# An antibody Fv against the PPIase domain of trigger factor

The target was the FKBP-type PPIase domain of *Helicobacter pylori* trigger factor, a chaperone for newly made proteins. Its site combined a hydrophobic, largely aromatic patch with loops bearing glycines, histidines and charged residues.

Target sequence: DDKLTIDFEGFIDNAPFEGGKAENFNLILGSKQMLEDFEKALLGMQAGEEKEFPLTFPSKYHAEHLAGKEAFFKVKLHQIQAREML

Starting Fv: VH: QVQLKQSGPGLVQPSQSLSITCTVSGFSLRNYDIHWVRQSPGKGLEWLGVIGVLGTTTYNTPFTSRLSINKDNSKSQVFFKMNSLQSNDTAIYYCARMPVMRPPAFDYWGQGTLVTVSA VL: DILLTQSPVILSVSPGERVSFSCRASQSVDDYLHWYQQRTNGSPRLLIKYADVLEDGIPSRFSGSGSGTDFTLSINSVESEDIADYYCQQAEDKPYTFGAGTKLELK

Folding the sequences together gives this model.
């Protein structure tokens, strides 16, 4: 349920791919905004941390040019905002 | 601010061609697929096709022989062309965007272009 | 093509009532089922994605549930601004398909 503010860039065959980059992207964990494996890779990161991780797109994927492709992502976590209860 | 602005309404004679330009702002065509959907009284909302971030197109089967979608990333424009229109092609035509890295849903739509094919 | 059947065709309710919209798919679409609102003379507006994820900027009175073939959109307390047509759409397989819609009106 935490809200993360991240930069990310994805690569296939060591080249960036179209549609795979964002800056100051707000991601709510558990919201299905990104692939499950992408969200899992961010677990345990701290603000200010950078991480690289592999990601294989599902063989059935709406962006057909990415389907089944092996990529890796570079992510920088800027901020973590916990969900607060009143 | 994300916008998809479509060319104005059209009256089309039978057997003629329809052309609609979808001009986008607030995002890059290099990062989003652009889909086309029409809405008619007879068939409701009907998916027509898509042009992807790499320029590859996929068309719904009934339209493959007469639909052409192209784009110009530098002008932020997507061009929809459909040939051989008949009266049952009367509909509101929409362009809509779909993210590549996000869930496959149409998060922003154009305002629609009413196309009337005279009987 | 995957057929989406929405029911009922029309919902007539008073402000503040809870309403539910049904969408049934002819085959499993897993959770690739989205809901849109369309007001008179407006374009469709994404409300719910992946069956149960609320789109940013959509009021919390809207919610979605279901997976596979049976899906529900709910408004827990209808407001006058909710008068619109509501559509489900599947994105499991191309061609993407939509239901025929449910009209929400106030009594």
């Amino acid at each position: 349920d935490d809200k993360l503010t991240i930069d990310f860039e994805g690569f296939i065959d060591n080249a960036p791919f179209e549609g795979g980059k964002a800056e100051n992207f707000n991601l709510i964990l558990g919201s299905k905004q990104m692939l499950e494996d992408f969200e899992k890779a961010l677990l345990g990161m701290q603000a200010g941390e950078e991480k690289e991780f592999p990601l294989t797109f599902p063989s059935k994927y709406h962006a057909e040019h990415l389907a089944g492709k092996e990529a890796f992502f570079k992510v920088k976590l800027h901020q973590i905002q916990a969900r607060e209860m009143l | 601010q994300v916008q998809l602005k479509q060319s104005g309404p059209g009256l089309v004679q039978p057997s003629q061609s329809l052309s609609i330009t979808c001009t986008v702002s607030g995002f890059s065509l290099r990062n989003y697929d652009i889909h086309w959907v029409r809405q008619s009284p007879g068939k409701g909302l009907e998916w027509l096709g898509v042009i992807g971030v790499l320029g590859t197109t996929t068309y719904n089967t009934p339209f493959t022989s007469r639909l052409s979608i192209n784009k110009d990333n530098s002008k932020s424009q997507v061009f929809f062309k459909m040939n051989s229109l008949q009266s049952n092609d009367t509909a509101i035509y929409y362009c809509a965007r779909m993210p590549v890295m996000r869930p496959p849903a149409f998060d922003y739509w154009g305002q629609g272009t009413l196309v009337t094919v005279s009987a | 093509d995957i057929l989406l059947t929405q029911s009922p065709v029309i919902l007539s309710v008073s402000p503040g009532e809870r309403v539910s919209f049904s969408c049934r798919a002819s085959q499993s679409v897993d959770d690739y089922l989205h809901w849109y609102q369309q007001r008179t003379n407006g374009s469709p507006r994404l409300l719910i994605k992946y069956a149960d994820v609320l789109e940013d900027g959509i009021p919390s009175r809207f919610s979605g549930s279901g997976s596979g073939t049976d899906f529900t959109l709910s408004i827990n307390s209808v407001e006058s601004e909710d008068i619109a047509d509501y559509y489900c759409q599947q994105a499991e397989d191309k061609p993407y398909t939509f239901g025929a819609g449910t009209k929400l009106e106030l009594k």

Heavy- and light-chain residues are prefixed H: and L:, while target residues have no prefix. Numbering is sequential along each chain. All structures and outcomes came from a predictive model, and binding was never measured.

## CDR-H3 beside His62

The first trial, H:Pro104→Arg, was predicted to be severely damaging. The proline had rested against His62, whereas the arginine variant could not be placed on the target with confidence. A long, charged side chain may have been a poor substitute for a compact ring that also restrained the loop. The starting design remained the running best.

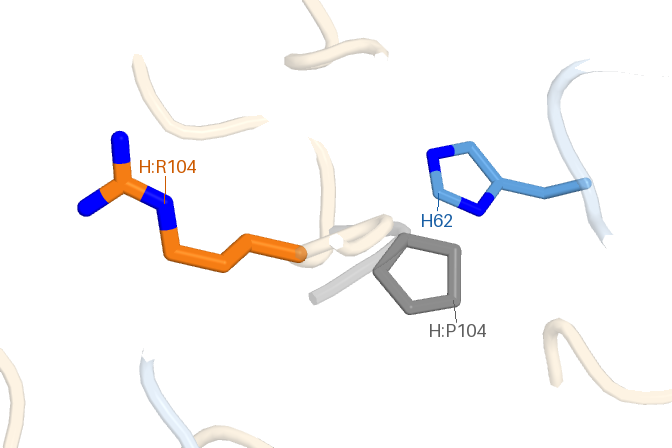
H:Pro104→Arg beside His62, with the variant laid onto the earlier pose, the old side chain in gray, the new one in orange and the target in blue. Throughout, dashed lines are the polar contacts of just the one model drawn; a bond that most other predictions lack is treated as absent in the text.

## The light chain and the target's lysines

With L:Asp31→Ser in CDR-L1, predicted affinity hardly changed. The aspartate had formed a salt bridge with Lys32, and serine made no lasting contact. Exposed ion pairs often contribute little because water competes for both charges, which may have applied here. Aspartate was kept.

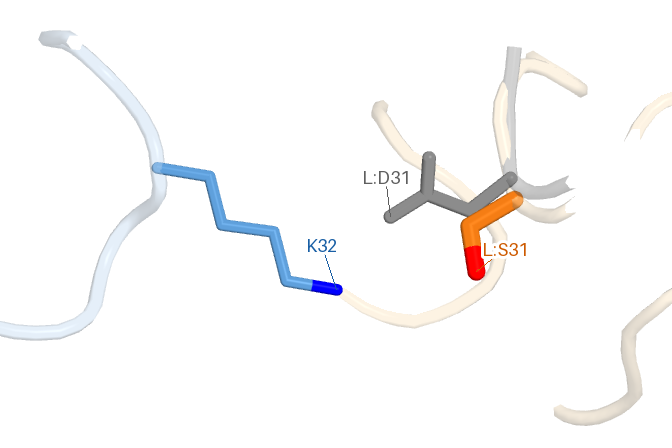
L:Asp31→Ser, shown with Lys32.

L:Glu92→His in CDR-L3 was predicted to be tolerated, without benefit. Histidine preserved the backbone hydrogen bond to Lys60 but gave up the salt bridge to it, suggesting that this charge was dispensable. The replacement was not carried forward.

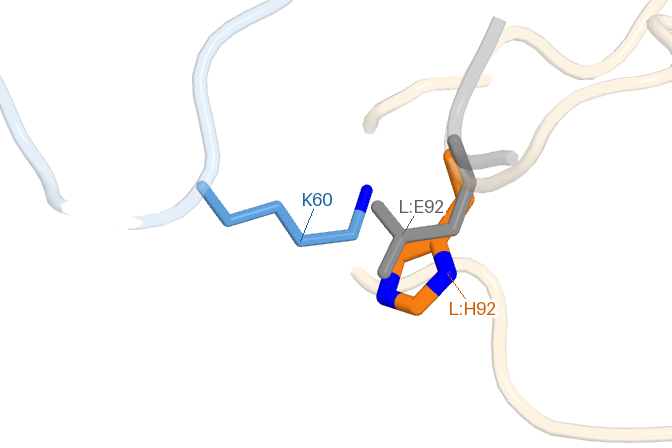
L:Glu92→His, shown with Lys60.

The neighbouring replacement, L:Asp93→Trp, left predicted affinity about level. A salt bridge with Lys60 gave way to packing against the same lysine, and H:Arg102 gained contact with Gln33. The new packing may have offset the lost ion pair, and the running best stood.

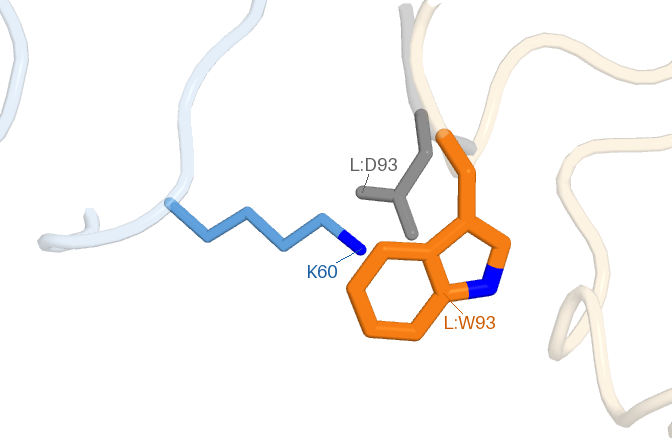
L:Asp93→Trp, shown with Lys60.

## CDR-H2 and the middle of CDR-H3

H:Thr58→Asn in CDR-H2 was predicted to be neutral. Neither small polar residue engaged the target consistently, so there was apparently little to gain or lose. Threonine stayed.

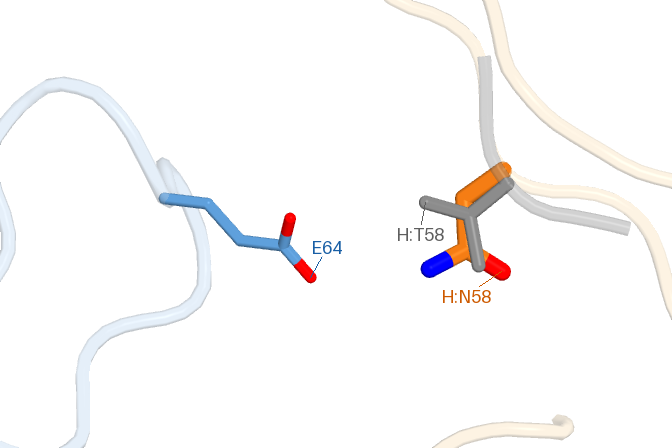
H:Thr58→Asn, shown with Glu64.

The next trial paired H:Gly52→Asp in CDR-H2 with H:Arg102→Thr in CDR-H3, and predicted affinity increased. Position H:52 had no stable target contact before or after. H:Arg102 had lain against Phe25, whereas the threonine made a backbone hydrogen bond to Tyr61. The shorter residue may have let CDR-H3 settle differently, but neither replacement was tested alone, so the credit could not be divided. Both entered the running best.

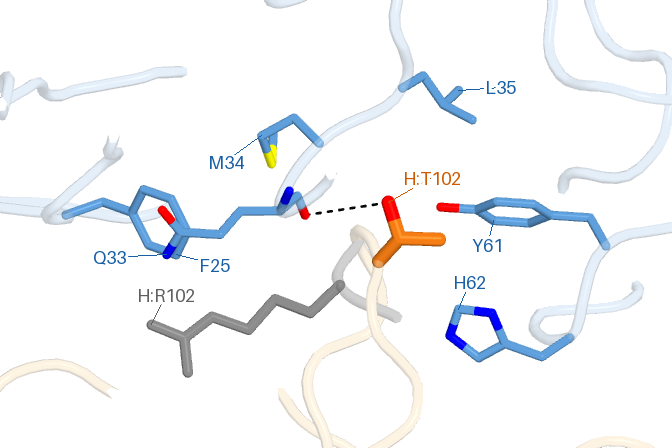
H:Arg102→Thr among Phe25, Gln33, Met34, Leu35, Tyr61 and His62.

H:Leu54→Phe in CDR-H2 was expected to reduce affinity. Phenylalanine touched Glu18 and His65 just as leucine had, and H:Thr102 even gained contact with Gln33 and a backbone hydrogen bond to His62. These contacts did not explain the decline, although a broad, rigid ring may have fitted less comfortably. Leucine was retained.

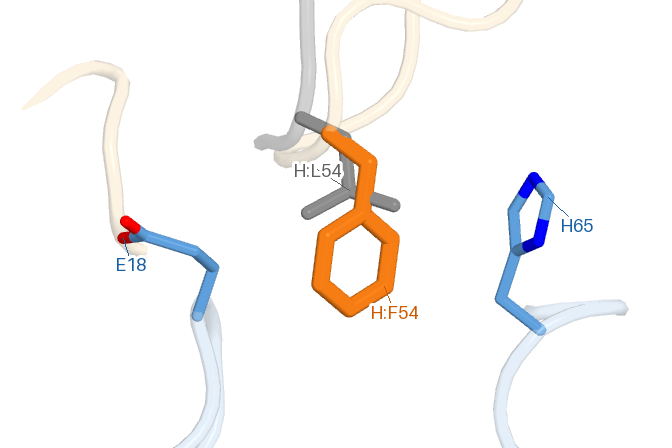
H:Leu54→Phe beside Glu18 and His65.

H:Pro99→Phe in CDR-H3 was expected to enhance affinity. Proline had offered a backbone hydrogen bond to His62, while phenylalanine instead nestled against Phe25 and Met34, nonpolar partners well suited to an aromatic ring.

The surrounding loop adjusted too. H:Met101 left Phe8 and formed a main-chain hydrogen bond with the Leu35 backbone, H:Pro103 moved from Gln33 to Leu35, and a backbone hydrogen bond to His62 passed from H:Val100 to H:Thr102. Both the hydrophobic packing and this rearrangement may have contributed. H:Phe99 joined the running best.

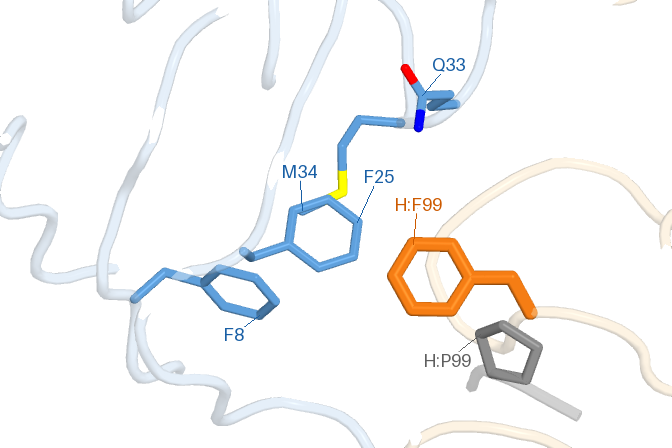
H:Pro99→Phe among Phe8, Phe25, Gln33 and Met34.

## CDR-H1 and the flanks of CDR-H3

Predicted affinity decreased with H:Asn31→Asp in CDR-H1. Asparagine had hydrogen-bonded to the backbone of Gly19 and Lys21, which aspartate only grazed. H:Met98 also lost contact with His62, and H:Met101 its bond to Leu35. An amide can donate hydrogen bonds to backbone carbonyls and a carboxylate cannot, which probably mattered more than their similar shapes. Asparagine was kept.

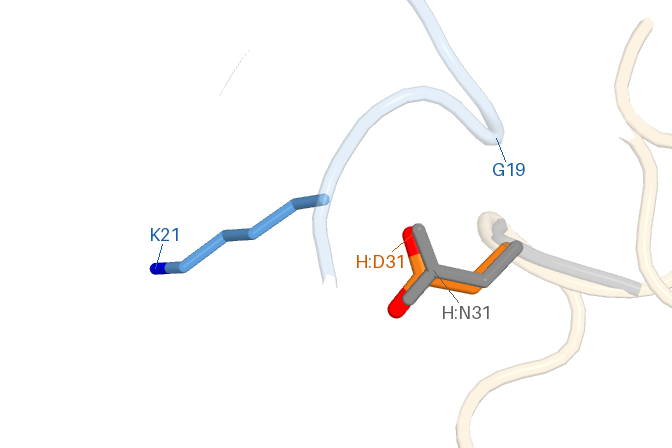
H:Asn31→Asp near Gly19 and Lys21, with the old binder laid onto the new pose.

In CDR-H3, H:Phe99→Glu was predicted to be highly damaging. Glutamate still reached Phe25 but no longer Met34. The hydrogen bonds from H:Asn31 to Gly19 and from H:Met101 to Leu35 disappeared, although others formed to Tyr61 and His62. Placing a charge against nonpolar side chains was probably costly, as was losing the ring. The running best was unchanged.

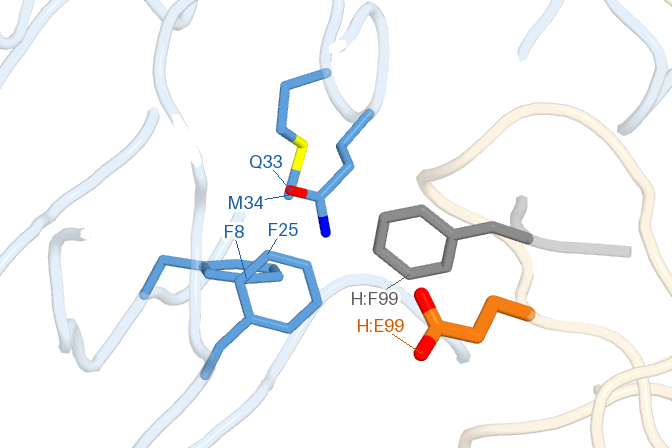
H:Phe99→Glu among Phe8, Phe25, Gln33 and Met34.

H:Ala105→Val, toward the base of CDR-H3, increased predicted affinity greatly. Neither residue made a persistent contact with the target, so direct interactions did not account for the result. The larger, branched side chain may have braced the loop from within the antibody. This variant became the running best.

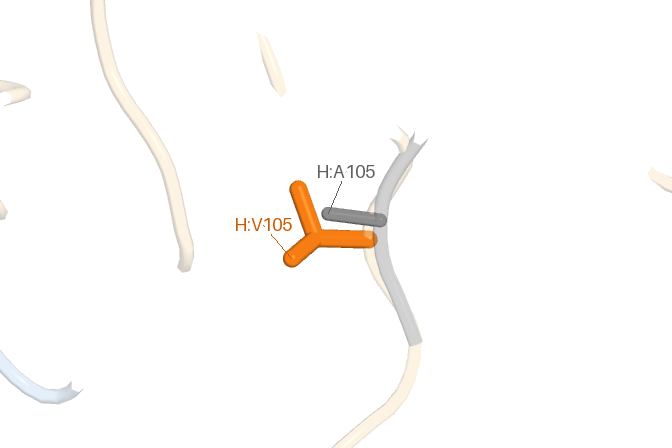
H:Ala105→Val, with no target residue close enough to be drawn.

Back in CDR-H1, H:Arg30→Lys was predicted to be tolerated, with no real change. The arginine's original salt bridge with Glu18 was already absent from the running best, leaving a hydrogen bond between its main chain and that of Gly19. Lysine preserved this bond, which used no side-chain atoms. The replacement was not adopted.

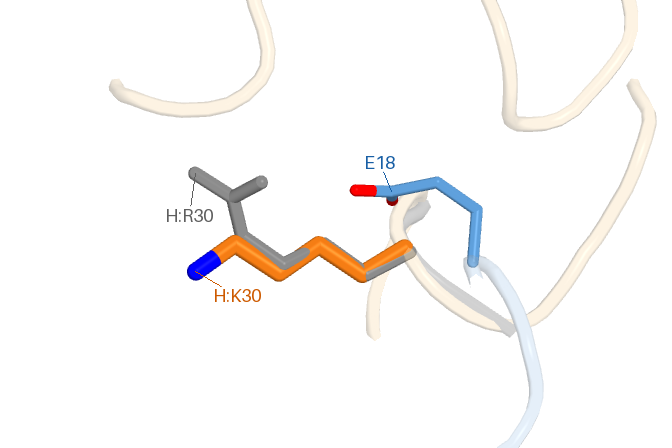
H:Arg30→Lys, shown with Glu18.

H:Asn31→Glu was expected to reduce affinity sharply. Glutamate leaned against Lys21 but lacked asparagine's hydrogen bonds to the backbone of Gly19 and Lys21. In CDR-H3, H:Phe99 lost its hold on Met34 and His62, and H:Met101 its bond to Leu35. Both acidic replacements thus pointed to a need for a hydrogen-bond donor here, and glutamate's extra length may have worsened the fit. Asparagine again stayed.

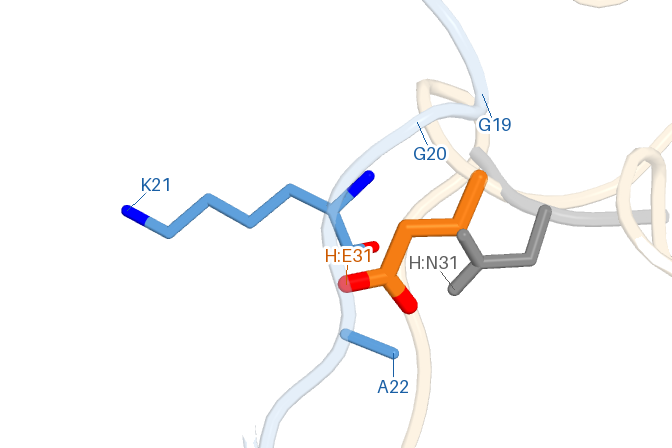
H:Asn31→Glu beside Gly19, Gly20, Lys21 and Ala22.

## CDR-H3 across the hydrophobic patch

At the tip of the loop, H:Met101→Arg caused a large decrease in predicted affinity. Methionine had sat among Met34, Phe38, Phe57 and Phe73, with its backbone bonded to Leu35. The arginine variant yielded no reliable binding geometry, so its contacts were uncertain. This pocket plausibly suited a flexible, nonpolar side chain and could not compensate for stripping water from a charged one. Methionine was retained.

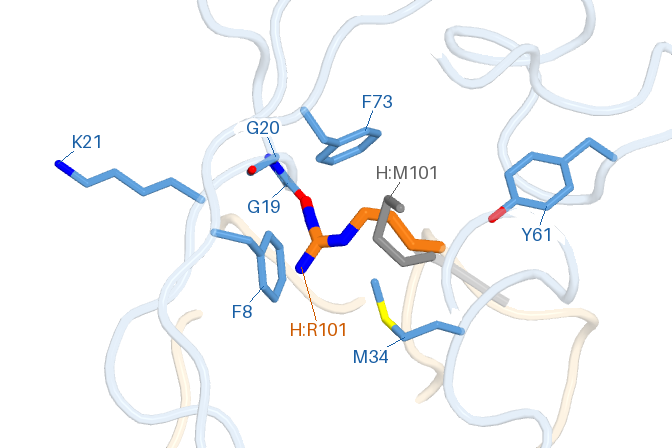
H:Met101→Arg among Phe8, Gly19, Gly20, Lys21, Met34, Tyr61 and Phe73.

H:Phe99→Leu was predicted to be strongly damaging. Leucine kept the contact with Phe25 but lost Met34, along with the backbone hydrogen bond to His62 that phenylalanine made in the running best. The antibody shifted on the target, gaining contacts around Glu18, Gly19 and Lys21 while CDR-H3 lost bonds to Tyr61 and Leu35. Since proline, glutamate and leucine all fell short of phenylalanine, the ring's size and flat shape seemed to matter beyond hydrophobicity alone. Phenylalanine stayed.

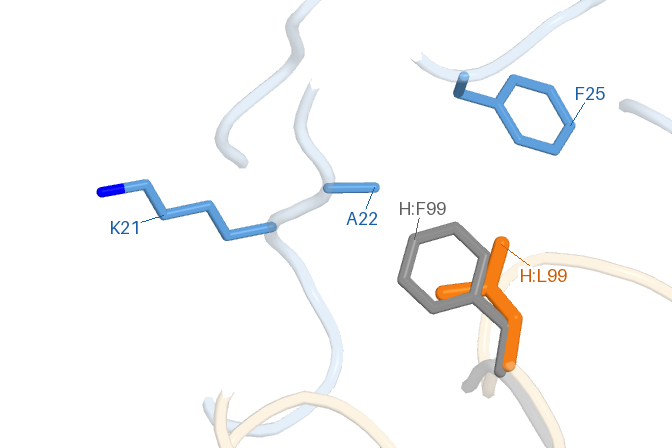
H:Phe99→Leu near Lys21, Ala22 and Phe25, with the old binder laid onto the new pose.

Predicted affinity decreased steeply with H:Pro104→Leu. Leucine still met His62, and H:Thr102 gained contacts with Gln33. However, H:Thr102 lost its bond to Tyr61, H:Met101 parted from Phe38, and the salt bridge between L:Asp93 and Lys60 broke. Together with the arginine trial, this suggested that proline shaped the loop in a way that simply touching His62 could not replace. Proline was kept.

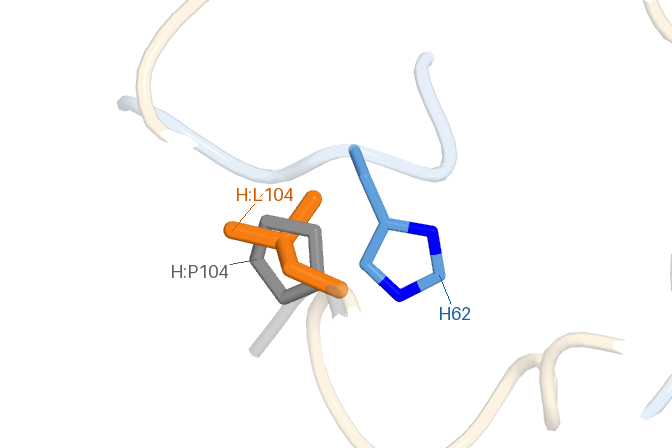
H:Pro104→Leu, shown with His62.

## CDR-H2 against Glu18 and His65

H:Leu54→Ile was expected to leave affinity essentially unchanged. Isoleucine maintained leucine's contacts with Glu18 and His65. Set beside the phenylalanine trial, this implied that a medium aliphatic side chain suited the spot with either branching pattern. The running best kept leucine.

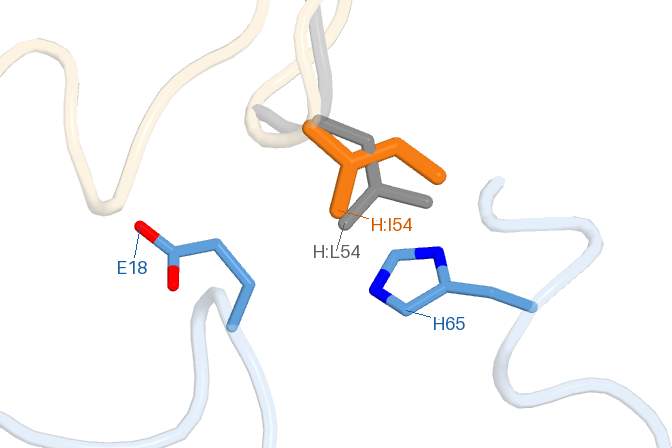
H:Leu54→Ile beside Glu18 and His65.

The adjacent replacement, H:Val53→Pro, was predicted to be very damaging. Valine had pressed against Glu18, which proline scarcely reached. CDR-H3 contacts changed as well, with H:Met98 losing His62 and H:Phe99 losing both Met34 and His62. Proline restricts backbone angles and removes an amide hydrogen, so it may have distorted CDR-H2 and unsettled the wider interface. The replacement was dropped.

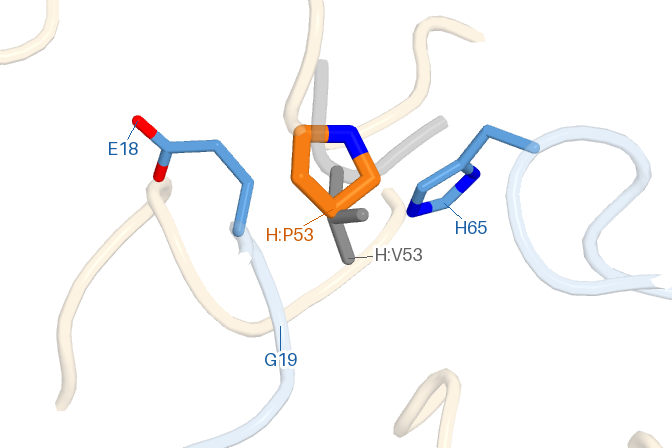
H:Val53→Pro near Glu18, Gly19 and His65.

## The interface as a whole

The best design overall carried H:Gly52→Asp, H:Pro99→Phe, H:Arg102→Thr and H:Ala105→Val, with the light chain unchanged. Its predicted affinity was far higher than that of the starting Fv, and its interface was modelled with confidence.

Final Fv: VH: QVQLKQSGPGLVQPSQSLSITCTVSGFSLRNYDIHWVRQSPGKGLEWLGVIDVLGTTTYNTPFTSRLSINKDNSKSQVFFKMNSLQSNDTAIYYCARMFVMTPPVFDYWGQGTLVTVSA VL: DILLTQSPVILSVSPGERVSFSCRASQSVDDYLHWYQQRTNGSPRLLIKYADVLEDGIPSRFSGSGSGTDFTLSINSVESEDIADYYCQQAEDKPYTFGAGTKLELK

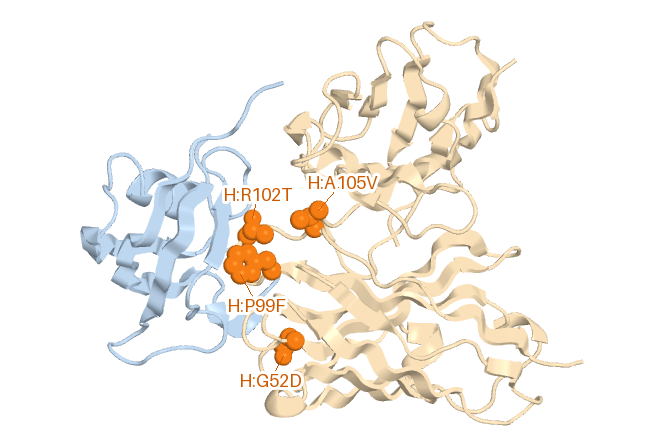
The whole final complex, with the target in pale blue, the binder in pale orange and the side chains that differ from the start as orange spheres.

The predictions favored an interface carried by CDR-H3, with an aromatic ring at H:99 against Phe25 and Met34 and a flexible, nonpolar methionine at H:101 among Met34, Phe38, Phe57 and Phe73. Backbone hydrogen bonds tied this loop to Leu35, Tyr61 and His62. Proline at H:104 and valine at H:105 were preferred, probably for the shape they gave it, while threonine at H:102 and aspartate at H:52 were predicted to be advantageous as a pair.

Around that core, the predictions favored a neutral amide at H:31 for the backbone of Gly19 and Lys21, valine at H:53 against Glu18, and leucine or isoleucine at H:54. They were largely indifferent to the replacements tried at H:30 and H:58, and to the loss of individual salt bridges at L:31, L:92 and L:93. They argued against charge in the hydrophobic patch, a smaller side chain at H:99, an acid at H:31, phenylalanine at H:54, and either introducing proline at H:53 or removing it from H:104.